The binder, a nanobody, covers a patch of strands and neighbouring loops on a HicB family protein from Bacillota. This surface combines many acidic side chains with a tryptophan and a short run of glycines.

Target sequence: MLKTYPAIFHKEGTGYWVEFPEFGGGTEGKNIDEAMKNAREILENVLASYIDEGMALPTPSDILKIEVLDGFVSMIQIDPAPFVRSNKALGKM

Starting nanobody: QVQLQESGGGLVQAGGSLRLSCAASGYPVSKLLMAWYRQAPGKEREFVAAIDFFGLIKYADSVKGRFTISRDNAKNTVYLQMNSLKPEDTAVYYCAARLTGGGTSRLYWGQGTQVTVSS

Here is the predicted structure of the unmutated complex.
């Protein structure tokens, strides 16, 4: 099942650091393509961890109601299911 | 509704050190992204450092290796240790907090503390 969350891309030098309002910062990239790829990967892992621990997923912020001083917001869409099954498969006989 | 109060600014010679404090009230700093920004005269406010709920830390390239952000959850306070200060570090330093919930994500700001680095 696809999940979508906002991410704030803060430009720093020639690259970006990435903040997820609901989950905090966690990644970066040397350019926009790398930062986006890393953002997807971090979000997959974070959501899979919430699901594995039985934690409720936070409601995503409205993109129009996110205050940003530096950078821009992009919505990141991923499917956490492959990462949940892989973790459970590794822990099962 | 987060209130932030910076302190610890002042006049210091180049090569010196200062430690800034940001006391927060209204919400635990352990559950906020906390950041320092600075603004020099005639310039836009710029990112300095951030620490998130997991304790992950980011620095602006211009301060890496010289500045350290840290958090004391018991005192609900975030610090910025500034070493090897340069005249280019002269600015008003602002503490910021991002609080997310209820479909919104807001930035809260302190009033700022002046740091002046003389040569």

Every structure and effect described here is computed by prediction, not measured. Numbering is sequential along each chain, without an antibody scheme, and residues belong to the binder unless marked as the target's.

## Mutant 1

How do Asp52Trp in CDR2 and Leu107Tyr in CDR3 affect the starting design?

Together they are predicted to impair binding. Trp52 reaches target Trp17 and Glu19 but gives up the aspartate's hydrogen bond to the target Gly25 backbone. Tyr107 adds contact with target Leu69, which Arg45 loses. Neither replacement can be blamed alone.

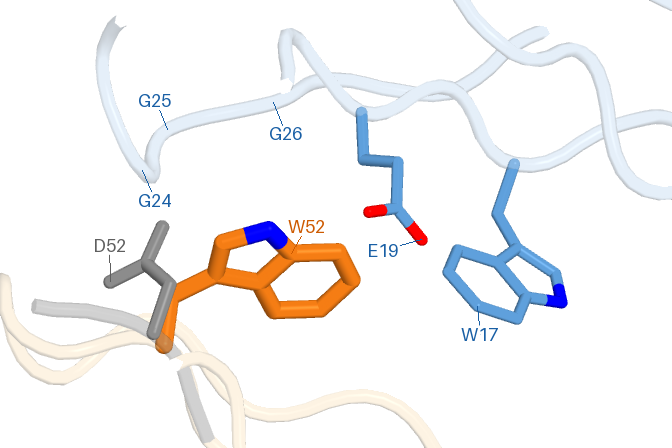
Asp52Trp near target Trp17, Glu19 and Gly25, with the old side chain gray, the new one orange and target residues blue. Dashes in these pictures mark polar contacts in a single prediction; the text counts only contacts that most of the models share.

## Mutant 2

What does Gly103Pro do in CDR3?

Computed binding goes down sharply. Gly103 makes a backbone hydrogen bond with target Asp62, whereas the mutant cannot be placed reliably. Proline lacks an amide hydrogen and restricts the backbone, either of which could upset this loop.

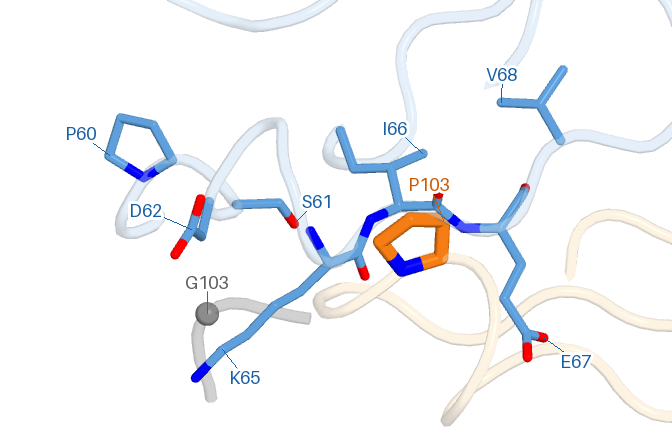
Gly103Pro overlaid on the earlier pose, near target Ser61, Asp62 and Lys65.

## Mutant 3

How does the CDR2 pair Asp52Phe and Phe54Ala fare?

It comes out ahead in the prediction and becomes the running best. Phe52 trades the hydrogen bond to target Gly25 for broader packing over target Trp17, Glu19 and Gly24 to Gly26, where bare backbone may suit a flat ring. Phe54 only grazes target Phe23, while Ala54 sits against target Gly24 and bonds to it backbone to backbone. Either replacement could supply the gain.

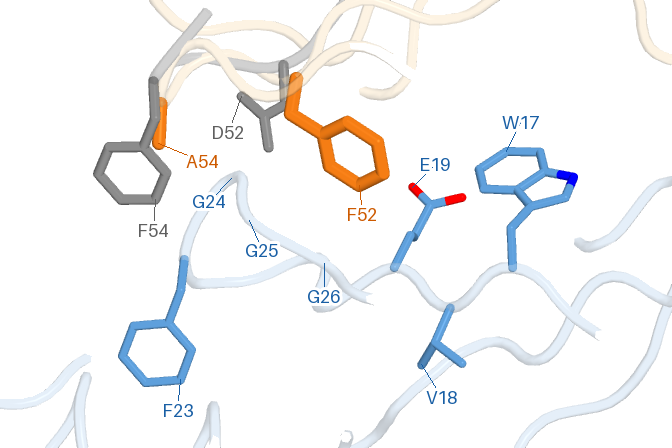
Asp52Phe and Phe54Ala beside target Trp17, Glu19 and Phe23 to Gly26.

## Mutant 4

What follows from Phe53Tyr in CDR2 with Arg98Lys in CDR3?

Predicted affinity decreases greatly. In the running best, Phe53 rests on target Phe23 and Gly24, while Arg98 forms a salt bridge with target Glu19 and a hydrogen bond to the target Glu67 backbone. Lysine may be unable to serve both partners, but the mutant's structure is uncertain and the tyrosine may contribute.

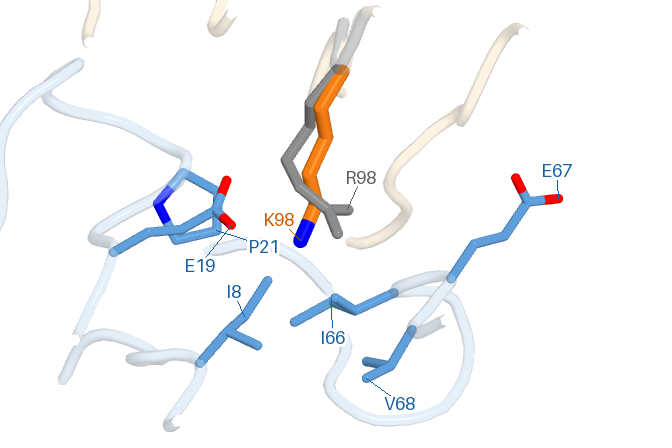
Arg98Lys overlaid on the earlier pose, near target Ile8, Glu19 and Glu67.

## Mutant 5

Where does Leu33Phe in CDR1, combined with Phe52Asp, rank?

It scores far below the running best, with no dependable model of the complex. Leu33 lies against target Glu19, as does Phe52. A bulkier residue 33 might crowd this spot, though removing the ring at 52 could also matter.

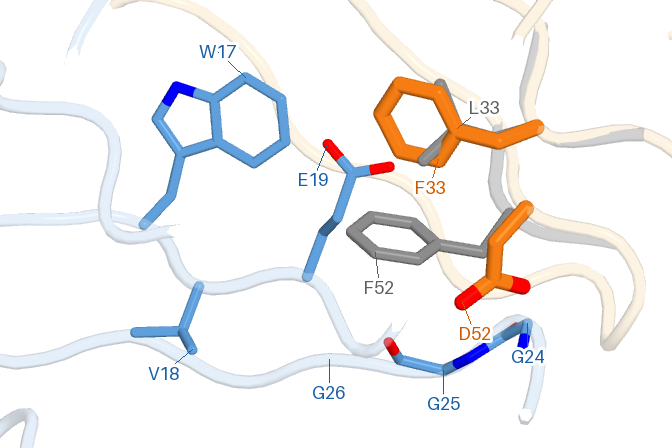
Phe52Asp and Leu33Phe overlaid on the earlier pose, near target Trp17, Glu19 and Gly25.

## Mutant 6

What if Phe52Asp comes with Lys58Pro, also in CDR2?

This mutant falls far behind in the prediction, and its placement is unclear. Lys58 forms salt bridges with target Glu12 and Glu28 and leans on target Trp17. Proline removes that charge and may distort the backbone, although its effect is not isolated.

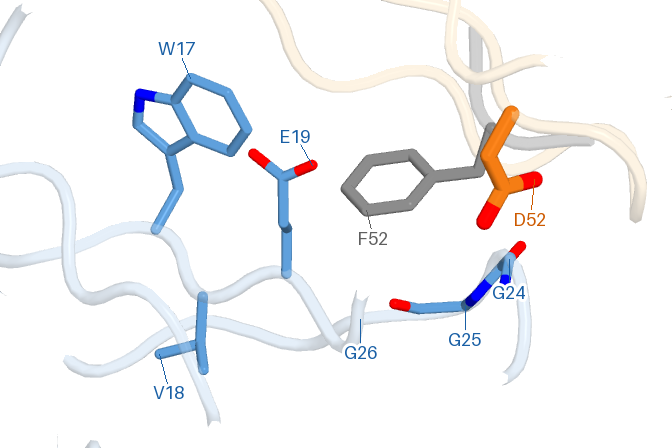
Phe52Asp overlaid on the earlier pose, near target Trp17 and Gly24 to Gly26.

## Mutant 7

How does Thr100Phe in CDR3 change things?

It is predicted to impair binding severely. Thr100 fits against target Pro21 and Glu22, and no trustworthy arrangement emerges with phenylalanine. The ring is plausibly too large for the space beside this target loop.

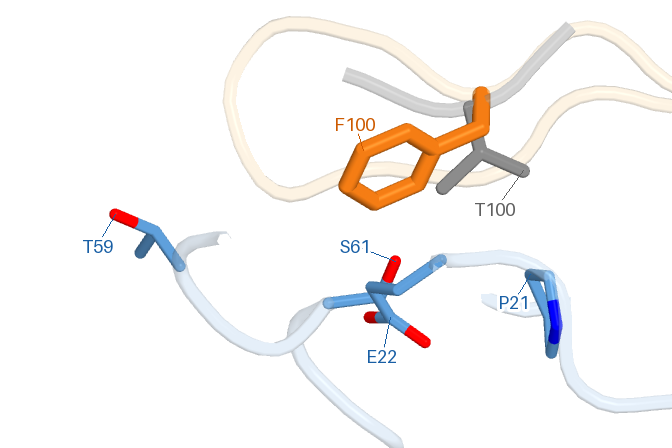
Thr100Phe beside target Pro21, Glu22 and Ser61.

## Mutant 8

What is the effect of Phe53Trp?

Predicted affinity is essentially unchanged, and the running best keeps Phe53. Tryptophan retains contact with target Phe23 and Gly24 and adds target Glu22, while Lys58 loses its salt bridge to target Glu12. The site appears to accept either ring.

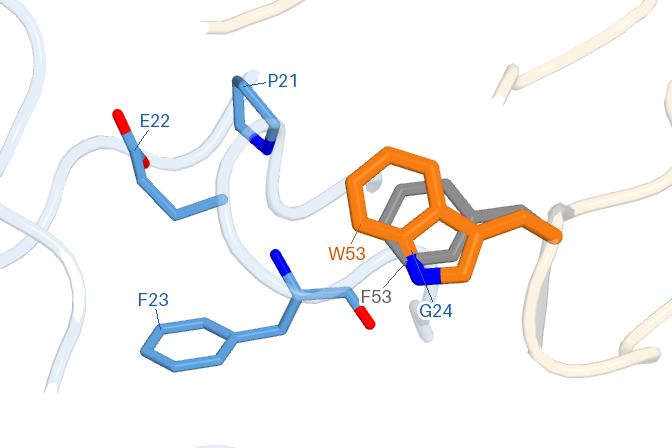
Phe53Trp beside target Glu22, Phe23 and Gly24.

## Mutant 9

How do Ala50Tyr in CDR2 and Thr100Tyr perform together?

Computed binding drops steeply, leaving the mutant's contacts uncertain. Ala50 only brushes target Trp17, and Thr100 adjoins target Pro21 and Glu22. Crowding at 100 would agree with Thr100Phe, so little can be concluded about Tyr50.

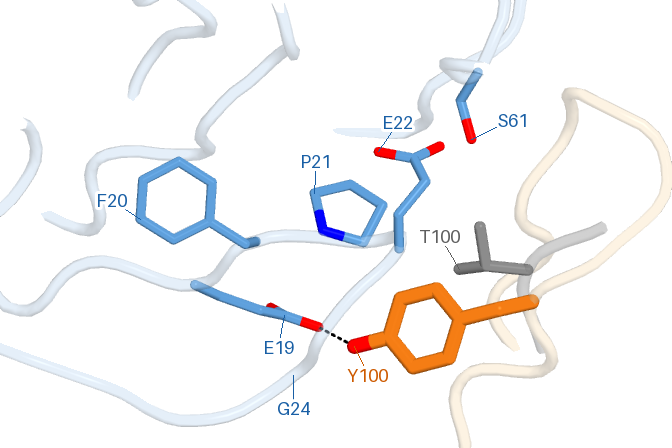
Thr100Tyr beside target Glu19, Pro21 and Glu22.

## Mutant 10

What happens with Thr104Asn and Ser105Arg in CDR3?

The pair scores far below the running best. Thr104 touches target Ser61 and Lys65, but Asn104 has no stable partner. Arg105 gains a salt bridge to target Glu22 and a hydrogen bond to target Ser61, yet loses serine's backbone bond to target Lys65. Ala54 also loses its bond to target Gly24, suggesting that new side-chain contacts cannot repay disturbed backbone pairing.

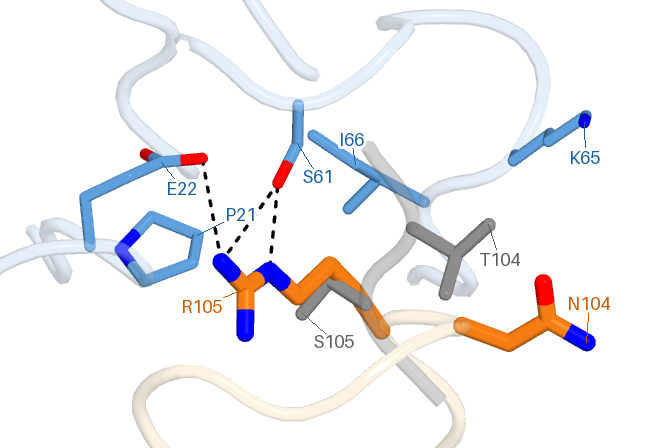
Ser105Arg and Thr104Asn beside target Glu22, Ser61 and Lys65.

## Mutant 11

How does Arg98Asp compare with the running best?

Predicted affinity decreases sharply, and no reliable complex emerges. Arginine reaches target Ile8, Glu19 and the Glu67 backbone. Aspartate is probably too short to do so, and its negative charge would be expected to repel target Glu19.

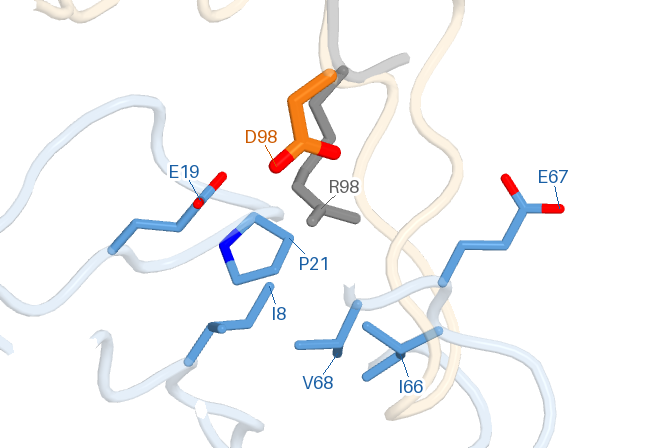
Arg98Asp overlaid on the earlier pose, near target Ile8, Glu19 and Glu67.

## Mutant 12

What does Leu56Trp do in CDR2?

It is predicted to improve binding and joins the running best. Leucine meets only target Gly26, whereas tryptophan also covers target Trp17 and Thr27. The broad indole probably buries more of this surface. Elsewhere, Asp61 gains packing against target Glu12.

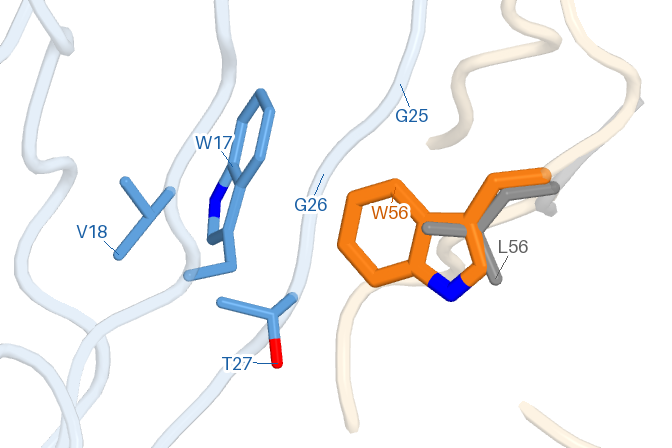
Leu56Trp beside target Trp17, Gly26 and Thr27.

## Mutant 13

Where do Arg98Tyr and Gly103Ala leave the design?

It comes out far behind in the prediction, without a credible docking arrangement. Tyrosine cannot replace arginine's salt bridge to target Glu19, and alanine may hinder the backbone shape that bonds to target Asp62. Both readings fit earlier mutants, but these effects cannot be separated.

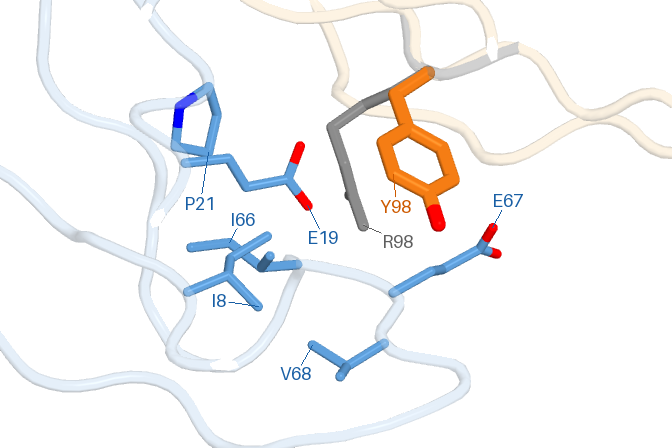
Arg98Tyr overlaid on the earlier pose, near target Glu19, Pro21 and Glu67.

## Mutant 14

What comes of Lys58Val?

Computed binding goes down. Valine still touches target Trp17 but loses the salt bridges to target Glu12 and Glu28, suggesting that lysine's charge matters. Packing also thins elsewhere, including between Trp56 and target Trp17.

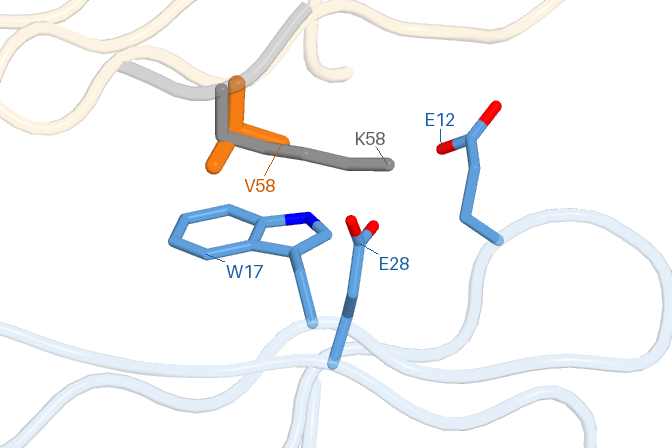
Lys58Val beside target Glu12, Trp17 and Glu28.

## Mutant 15

How does Lys58Trp fare alongside Thr100Met?

Predicted affinity falls a long way, and the new contacts cannot be assigned. Tryptophan lacks lysine's charge for target Glu12 and Glu28. Methionine replaces a compact threonine that hydrogen-bonds to the target Pro21 backbone. Either loss could account for the drop.

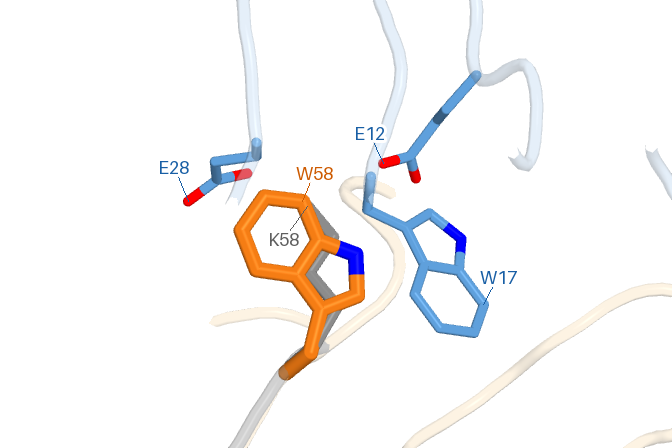
Lys58Trp overlaid on the earlier pose, near target Glu12, Trp17 and Glu28.

## Mutant 16

What results from Arg98Met with Thr104Leu?

The mutant scores far below the running best, and its position on the target is unresolved. Methionine is long but has no charge to offer target Glu19, a likely cost. Leucine may also disturb the contacts Thr104 makes with target Ser61 and Lys65.

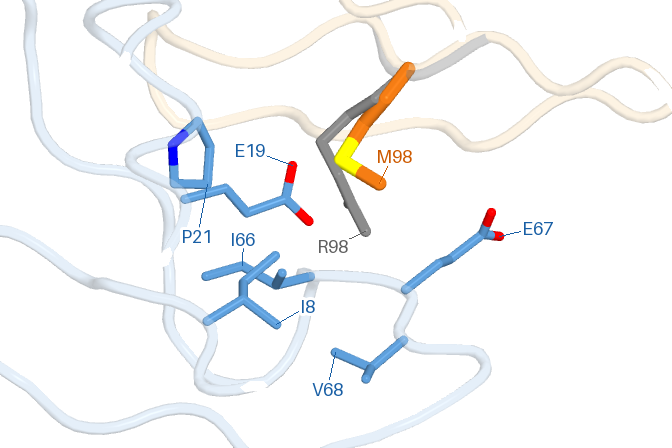
Arg98Met overlaid on the earlier pose, near target Ile8, Glu19 and Glu67.

## Mutant 17

How do Tyr59Arg in CDR2 and Ser105Asn rank?

They come out far behind in the prediction. Residue 59 hardly meets target Glu12 in either form. Asn105 gains contact with target Pro21 and Ser61 but, like Arg105, loses the backbone bond to target Lys65. Hydrogen bonds from Thr100 and Thr104 also disappear, so a larger residue 105 may unsettle CDR3, though it is not tested alone.

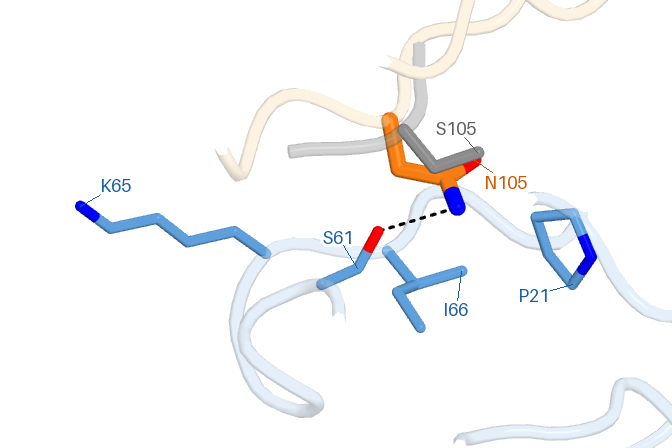
Ser105Asn beside target Pro21, Ser61, Lys65 and Ile66.

## Mutant 18

What happens when Phe52Asp is paired with Ala54Gly?

Computed binding goes up, and both replacements enter the running best. Asp52 gives up packing on target Trp17 and Glu19 but regains its hydrogen bond to target Gly25, while Gly54 loses the backbone bond to target Gly24. Ala50 now meets target Trp17, and Trp56 adds contact with target Gly25 and a hydrogen bond to the target Gly26 backbone. Glycine may let the loop settle around Trp56, but neither replacement is isolated.

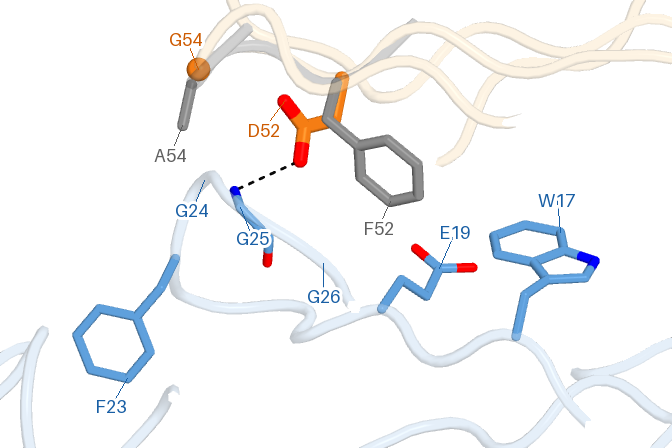
Phe52Asp and Ala54Gly beside target Trp17 and Gly24 to Gly26.

## The overall best

Mutant 18 ranks highest and scores far above the start in the prediction. It differs from the start by Phe54Gly and Leu56Trp, and its interface is modelled with confidence.

Final nanobody: QVQLQESGGGLVQAGGSLRLSCAASGYPVSKLLMAWYRQAPGKEREFVAAIDFGGWIKYADSVKGRFTISRDNAKNTVYLQMNSLKPEDTAVYYCAARLTGGGTSRLYWGQGTQVTVSS

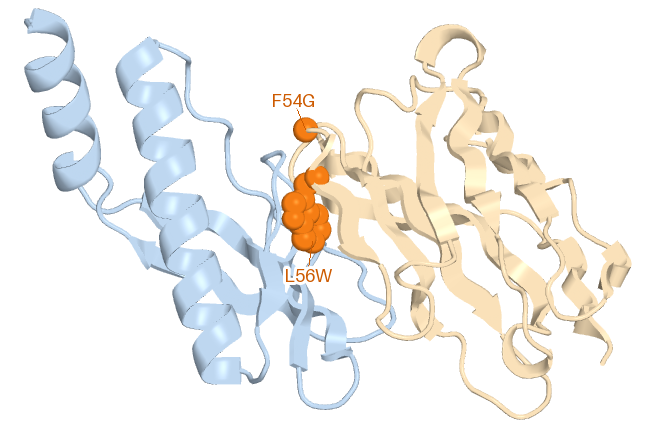
The whole final complex, with the target pale blue, the binder pale orange and side chains that differ from the start as orange spheres.

## What this target wants

The predictions favor positive side chains facing the target's acidic strands: Arg98 for target Glu19, and Lys58 for target Glu12 and Glu28. Over the target's glycine run they favor Trp56, a small residue at 54 and an aromatic ring at 53. Position 52 seems to depend on its neighbours, with phenylalanine doing well beside Ala54, and aspartate beside Gly54 and Trp56.

In CDR3, the compact Thr100, Gly103, Thr104 and Ser105 are preferred, with Gly103, Ser105 and Leu107 making backbone hydrogen bonds along the target loop from Asp62 to Glu67. Framework residues, untested here, complete the interface: Phe47 lies on target Trp17, and Tyr37, Arg45 and Trp109 surround target Leu69.

The predictions argue against bulk at 100, proline at 103, replacing Arg98 and removing the charge at 58. Larger residues at 104 and 105 also look unfavorable, although that evidence comes only from paired replacements.